# Reviewing replacements in a minibinder for a Spiroplasma phosphatase

Target, a Spiroplasma serine/threonine-protein phosphatase: MNVVASYKTDIGTFRRENQDSFVFLKNKTGQALAVVCDGLGGHNCGDIASSMAVAMLKNFFNQTEWKKIKTDDQIYDWLRTSVETIQQEMNEYSVSHEEANDMGTTMVITLIANHKAYLVNIGDSRAYMFNDKGLKQLTSDHNILNLYLKNNPEKLAEMDVNKTYWKALTSALGPIKNLTIDIFDLSITTPSYFLLTSDGVHDFLEEWEISHILEKNSSLKSKVKMLIKQALSNVSTDNLTAMLLLVKD

Starting binder, 71 residues: MDSSDYKAVLEAINEDGDELLVFIQDEGGYLIVFIYADDELIAALSFRRLSDAISYFRRQGFTVKVLRERD

Backbone model:
């Protein structure tokens, strides 16, 4: 399985700093790691949190002897332990840095290993898959809306889903944040695209707009540029990050 | 449960005029935060400190007023 990627990040027109962080890595044994983290905590702490999370995942990926990691359970344990270690590091950082107590980040991971995609979601960054069957959002946003609907699915038809409080985040990494970790996997049919986004991208694109861009006969780099450009044209109010993977034979 | 049984009661109002009523219960090592919109419980979240809960709402664009706070 061959994995190629392109990515773009943009501060946007309304923010003074870019608190998104991301990494794409491949190793010699055939694993690939894609990560997007959207930093939280206003002007002071979000970039520290998102960059710490990405830097630590990079180190964990590079230090792991992947030849010994063969089963789904071993991959799940690696992912969960990595996330929990990052959370612990943020807790320890906040003990000696009181100003960082409010630091936090979302995290979305796509790990390509064992002919499968393994997904992690914490928060409202997203991963999608795109192939000959169309675009599918793989992750479920951790917000008040989805939390409420989990226990009240029949209420959807009568709700005003446009109320902004529905989008309030319910899970993140951080010393004072609630942490819920979604981990799951799926088999890959080739070729398949995987798209990781921060909310500055996907909150300002309809799914048909994403599909339209991804289905064009164009390079990964061109597709990512078009995603960012279209979200900005739709007056995105946030930092924008998009990472696009192509998995092929 | 009346407001005298809670550690704190908050009012959170955004620019759209949406009002959340927030009841905060002390559980001896963390706080449970009950969030109501139009008299319906829409979420229950946990925080370590009252200041963390207030900050959560402010980052969502709410103006927060503490209606009541206990020691």
């Amino acid at each position: 399985m061959n994995v190629v990627a392109s990515y773009k990040t943009d501060i946007g027109t309304f923010r003074r700093e870019n608190q998104d962080s991301f990494v794409f890595l491949k190793n010699k044994t055939g694993q690939a790691l894609a990560v997007v983290c959207d930093g939280l905590g206003g002007h002071n702490c979000g970039d520290i949190a998102s960059s710490m999370a990405v830097a630590m995942l990079k180190n964990f990926f590079n230090q792991t002897e992947w030849k010994k990691i063969k089963t789904d359970d071993q991959i799940y344990d690696w992912l969960r332990t990595s996330v929990e270690t990052i959370q612990q590091e943020m807790n320890e950082y906040s003990v000696s840095h009181e100003e960082a107590n409010d630091m936090g980040t979302t995290m979305v991971i796509t790990l390509i290993a064992n002919h499968k995609a393994y997904l992690v979601n914490i928060g409202d960054s997203r991963a999608y898959m795109f192939n000959d069957k169309g675009l599918k959002q793989l992750t479920s946003d951790h917000n008040i809306l989805n939390l409420y609907l989990k226990n009240n699915p029949e209420k959807l038809a009568e709700m005003d889903v446009n109320k902004t409080y529905w989008k309030a985040l319910t899970s993140a990494l951080g010393p004072i944040k609630n942490l819920t970790i979604d981990i799951f996997d799926l088999s890959i049919t080739t070729p398949s695209y995987f798209l990781l986004t921060s909310d500055g991208v996907h909150d300002f694109l309809e799914e048909w707009e994403i599909s339209h861009i991804l289905e064009k006969n164009s390079s990964l780099k061109s597709k990512v540029k078009m995603l960012i450009k279209q979200a900005l044209s739709n007056v995105s109010t946030d930092n924008l990050t998009a990472m696009l993977l192509l998995v092929k034979d | 449960m009346d407001s005298s049984d809670y550690k704190a009661v908050l009012e959170a109002i955004n620019e759209d005029g949406d009002e959340l009523l927030v009841f905060i219960q002390d559980e001896g090592g963390y706080l449970i935060v009950f969030i109501y919109a139009d008299d319906e419980l829409i979420a229950a979240l946990s925080f370590r400190r009252l200041s963390d809960a207030i900050s959560y709402f402010r980052r969502q664009g709410f103006t927060v007023k503490v209606l009541r706070e206990r020691d």

The binder's sheet lies against a hydrophobic patch formed by target Ile144, Tyr148, Tyr165 and Trp166, bordered by Lys155 and Lys163. Its helix meets target Gly41, Asp102, Ala168, Leu169 and Ile176, all in loops.

Every structure and binding outcome here is a computational prediction, not a measurement. Each design makes replacements in the parent sequence, the best binder so far, and they carry forward only where stated.

## Design 1: asparagine in place of Asp18 and Glu40, glutamate in place of Arg59, arginine in place of Gln60

Predicted affinity decreases sharply, and no reliable pose emerges. In the parent sequence, Asp18, Glu40 and Arg59 form salt bridges with target Lys163, Lys155 and Asp102, respectively. Neutralizing two charges and reversing the third probably removes that complementarity, though the individual effects cannot be separated.

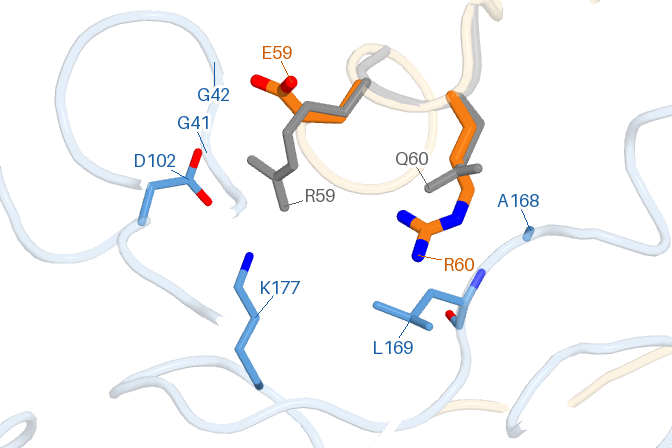
Glutamate at 59 and arginine at 60 overlaid on the parent pose near target Asp102 and Ala168, with old side chains gray, new ones orange and target residues blue. In every panel, a dashed line is a polar contact in that particular model; the text goes by what most predictions agree on, which may be fewer bonds.

## Design 2: valine in place of Ile35, glycine in place of Ala43, leucine in place of Phe47, phenylalanine in place of Tyr56

This design greatly underperforms in silico and cannot be placed confidently. Three replacements shrink side chains near target Ile144 and Ile176, while the fourth deletes the hydroxyl that bonds to target Leu169's backbone. Either loss could contribute.

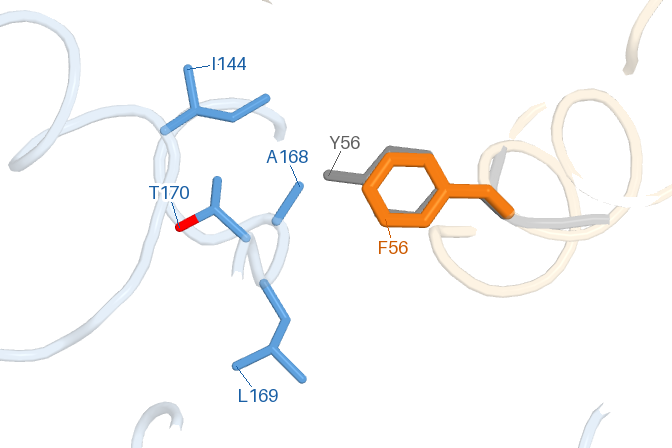
Phenylalanine at 56 overlaid on the parent pose near target Leu169.

## Design 3: asparagine in place of Gln60

Predicted affinity increases, and this becomes the parent sequence. Both amides rest against target Ala168 from the binder's helix. Asparagine, one methylene shorter, may fit more comfortably, but the unchanged contact does not explain the gain.

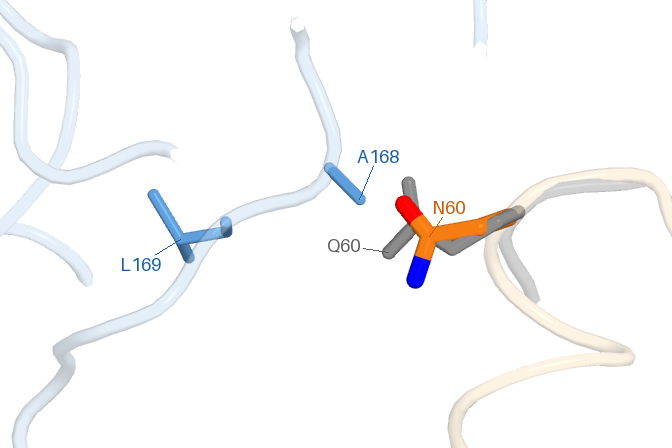
Asparagine in place of Gln60, with target Ala168 and Leu169.

## Design 4: phenylalanine in place of Leu20 and Asp52, tryptophan in place of Arg49, isoleucine in place of Asn60

The combination is predicted to weaken binding severely, leaving the pose uncertain. Leu20, Asp52 and Asn60 already lie against target Tyr165, Ile176 and Ala168, respectively, so bulkier hydrophobic groups may crowd the interface.

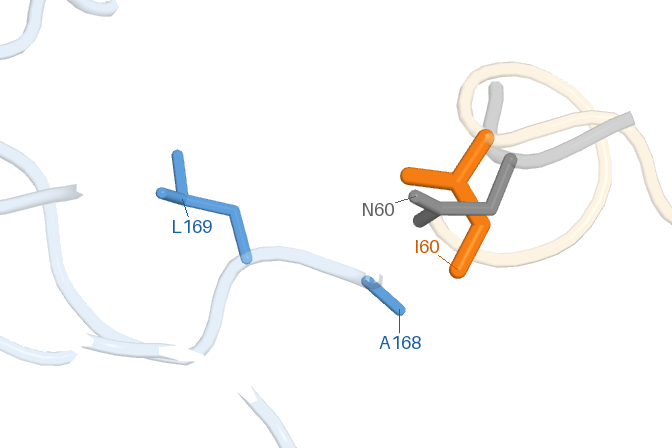
Isoleucine at 60 overlaid on the parent pose near target Ala168.

## Design 5: valine in place of Ala43, histidine in place of Tyr56, tryptophan in place of Arg59, leucine in place of Asn60

Predicted affinity is far lower, with no dependable binding geometry. Tryptophan cannot reproduce Arg59's salt bridge with target Asp102, histidine may fall short of target Leu169, and valine may crowd target Ile144.

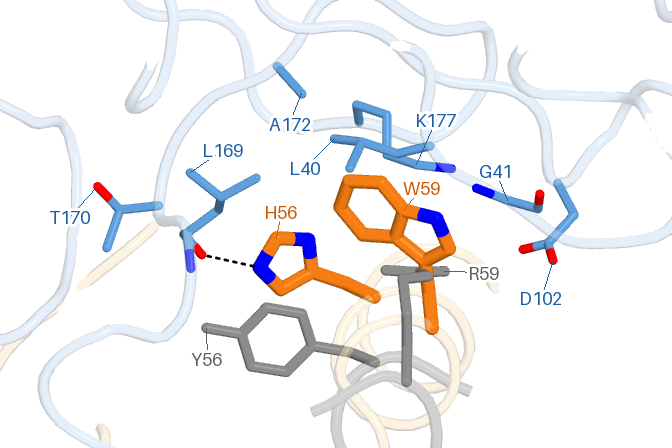
Tryptophan at 59 and histidine at 56, with target Asp102 and Leu169.

## Design 6: glutamate in place of Ala44, histidine in place of Asp52

Predicted affinity is essentially unchanged, so the parent sequence stays. Neither residue at strand position 44 engages the target consistently, and histidine at helix position 52 meets target Ile176 as aspartate does.

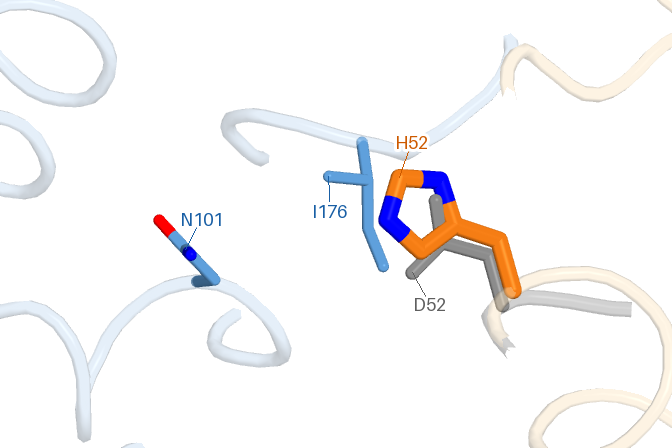
Histidine in place of Asp52, with target Asn101 and Ile176.

## Design 7: aspartate in place of Tyr56

Predicted affinity decreases. The helix trades a hydrogen bond to target Leu169's backbone for a salt bridge with target Lys177. Elsewhere, Asp16 and Arg59 gain hydrogen bonds to target Thr164 and Asp102, while Ser46 exchanges its backbone hydrogen bond to target Asn178 for a side-chain one. The gains apparently do not cover the losses in this sequence.

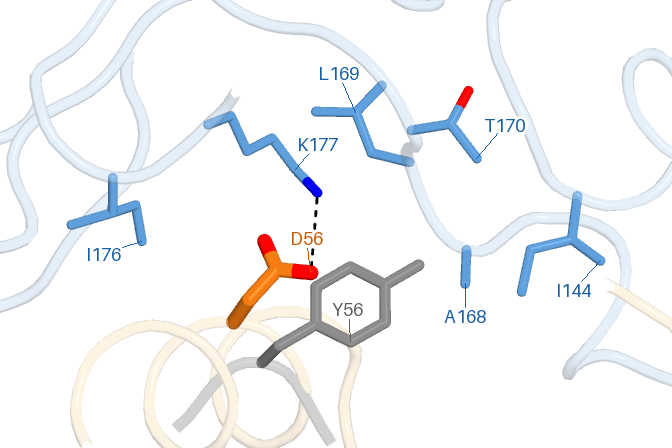
Aspartate in place of Tyr56, with target Leu169 and Lys177.

## Design 8: asparagine in place of Asp16, lysine in place of Glu40 and Ala43, valine in place of Ile42

In silico, this design underperforms by a wide margin, and its placement is unresolved. Lysine at 40 probably repels target Lys155, the glutamate's partner. The other strand replacements put a charge beside target Ile144 and trim a side chain that fills the hydrophobic patch.

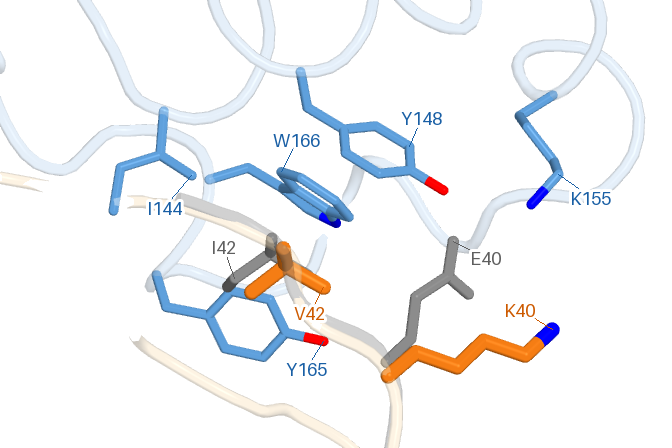
Valine at 42 and lysine at 40 overlaid on the parent pose near target Tyr165 and Lys155.

## Design 9: leucine in place of Asn14, asparagine in place of Ser46

Predicted affinity decreases steeply, without a trustworthy pose. Leucine cannot supply Asn14's hydrogen bond to target Thr164. Ser46 bonds to target Asn178 through its backbone, which asparagine could in principle preserve, so that replacement's role is unclear.

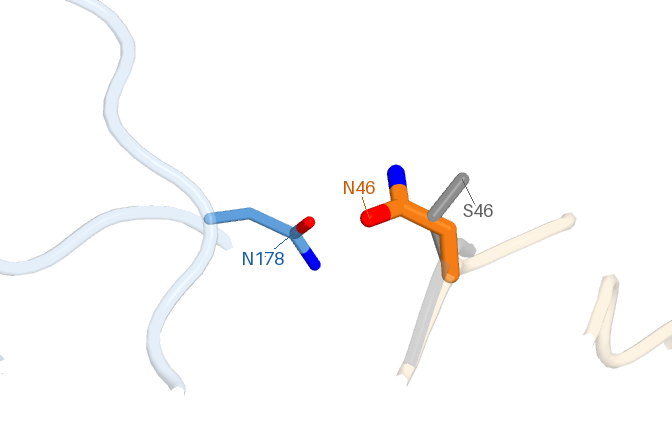
Asparagine at 46 overlaid on the parent pose near target Asn178.

## Design 10: histidine in place of Asp52

Alone, this replacement leaves predicted affinity about level and is not kept. Contact with target Ile176 persists, suggesting that position 52 does not need a negative charge beside this nonpolar neighbor.

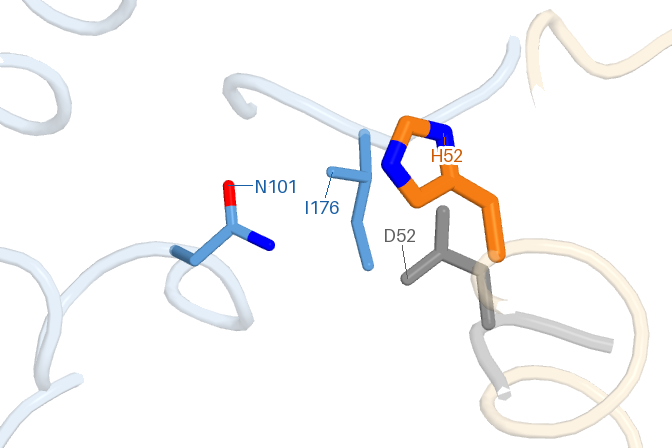
Histidine at 52, with target Asn101 and Ile176.

## Design 11: leucine in place of Asp18 and Arg59

Predicted affinity is much lower. Leu18 still lies against target Lys163 and Tyr165 but forms no salt bridge, and Leu59 only grazes target Asp102. New interactions from Asp38 to target Lys163 and Asp16 to target Thr164 do not compensate, suggesting that at least one of the replaced charged side chains matters.

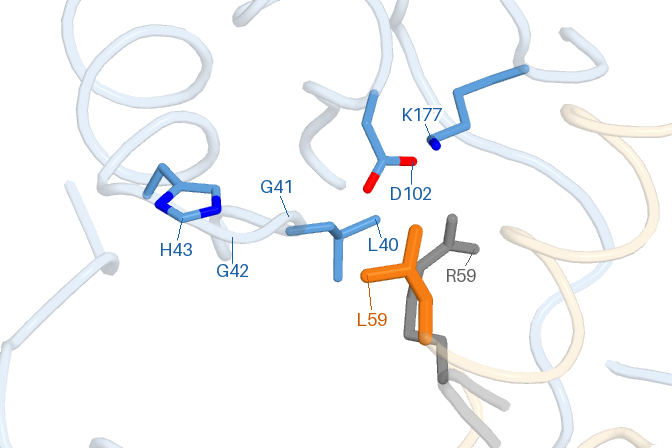
Leucine in place of Arg59, with target Gly41, Asp102 and Lys177.

## Design 12: glutamate in place of Tyr30, tyrosine in place of Ser46

This pair is predicted to strengthen binding, and both replacements enter the parent sequence. Strand position 30 has no stable target contact before or after, and Tyr46 keeps the backbone hydrogen bond to target Asn178. The contacts reveal neither which replacement helps nor why.

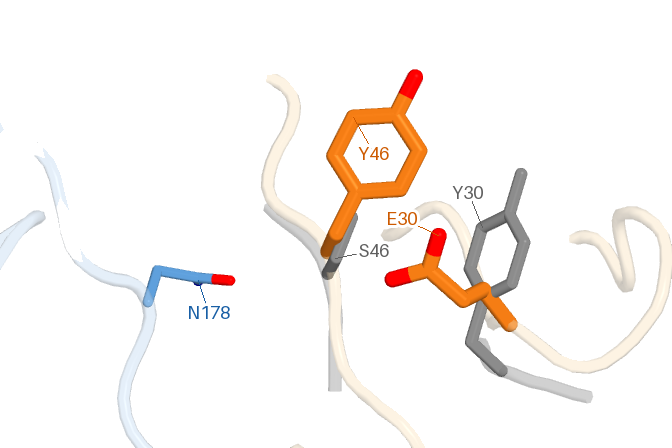
Tyrosine at 46 and glutamate at 30, with target Asn178.

## Design 13: aspartate in place of Asn60

Predicted affinity is lower. The similarly sized side chain still touches target Ala168, so the likely cost is partly burying a charge without a partner.

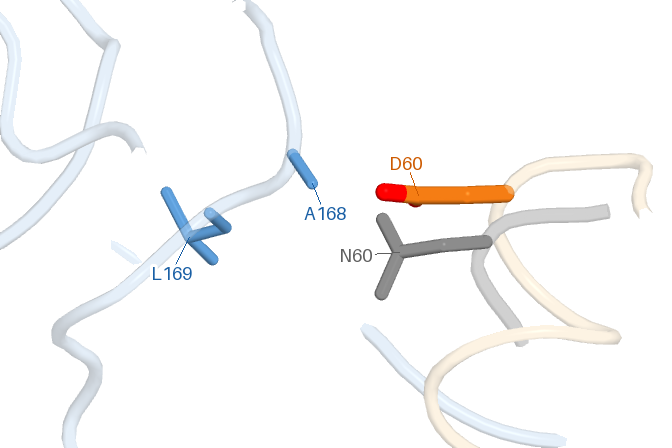
Aspartate in place of Asn60, with target Ala168 and Leu169.

## Design 14: phenylalanine in place of Tyr6 and Ala37, arginine in place of Glu30, aspartate in place of Asn60

The design underperforms heavily in silico, and its pose is unreliable. Aspartate at 60 is already unfavorable alone, and a ring at 37 may collide with target Tyr165, which alanine already touches. Positions 6 and 30 lack persistent target contacts in the parent sequence.

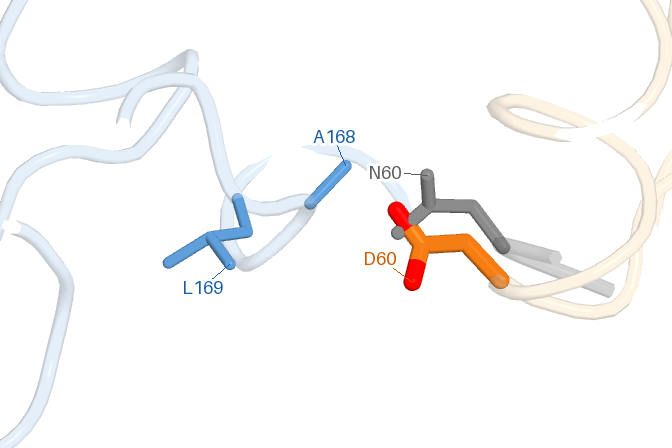
Aspartate at 60, with target Ala168 and Leu169.

## Design 15: glutamate in place of Asp16, histidine in place of Asp52, threonine in place of Ser55, aspartate in place of Tyr56

Predicted affinity is higher, and all four replacements carry forward. The longer Glu16 reaches from its loop to hydrogen-bond with target Thr164. Thr55, with its extra methyl, gains contact with target Asp102 and Ile176, while His52 stays against Ile176. Asp56 forms a salt bridge with target Lys177. Arg59 gives up its own salt bridge, instead bonding to the backbones of target Asp102 and Met103 and touching target Leu40.

Aspartate at 56 is unfavorable in design 7, so its value seems to depend on the surrounding sequence. No single replacement can be credited.

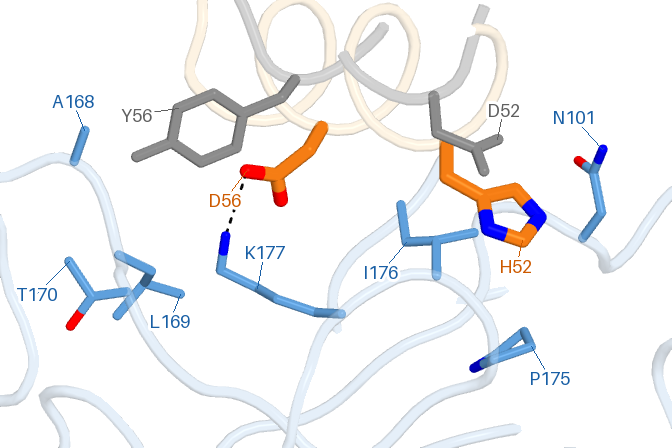
Aspartate at 56 and histidine at 52, with target Ile176 and Lys177.

## Design 16: phenylalanine in place of Ala37, tryptophan in place of Ile42, tyrosine in place of Arg48, valine in place of Thr55

These replacements are predicted to weaken binding greatly, and no convincing pose results. Large rings at 37 and 42 may overfill the space against target Tyr165, while tyrosine probably forfeits Arg48's hydrogen bond to target Pro175's backbone.

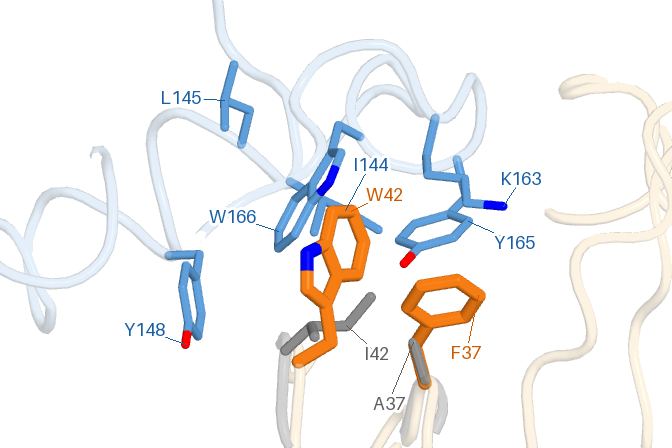
Tryptophan at 42 and phenylalanine at 37 overlaid on the parent pose near target Tyr165 and Trp166.

## What this target wants from a binder

Design 15 is the best overall, with a confidently modelled interface and far higher predicted affinity than the start. It carries Glu16, Glu30, Tyr46, His52, Thr55, Asp56 and Asn60.

Final binder: MDSSDYKAVLEAINEEGDELLVFIQDEGGELIVFIYADDELIAALYFRRLSHAITDFRRNGFTVKVLRERD

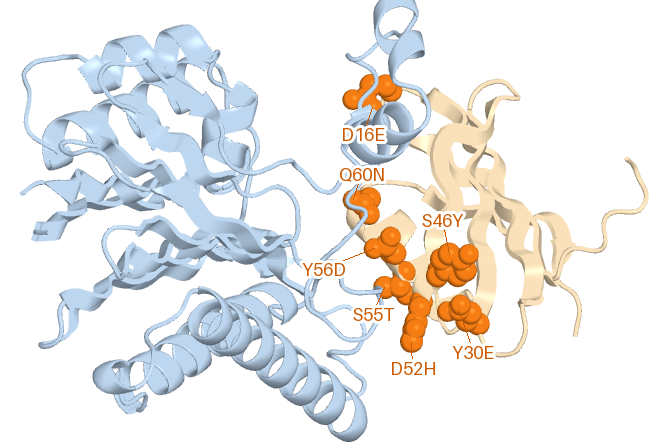
The final complex, with the target pale blue, the binder pale orange and side chains differing from the start as orange spheres.

On the binder's sheet, the predictions favor modestly sized hydrophobic residues (Leu20, Ala37, Ile42, Ala43) against the patch around target Ile144 and Tyr165. Acids at 18 and 40 complement target Lys163 and Lys155. Polar side chains at 14 and 16 engage target Thr164, and position 46's backbone holds target Asn178.

On the helix, they favor arginine at 59 beside target Asp102 and a short neutral amide at 60. Position 52 accepts aspartate or histidine, while Thr55 and Asp56 are supported only within the final combination.

The predictions argue against aspartate at 60 and, on evidence from combined replacements only, against large rings in the hydrophobic patch or removing or reversing the charges at 18, 40 and 59.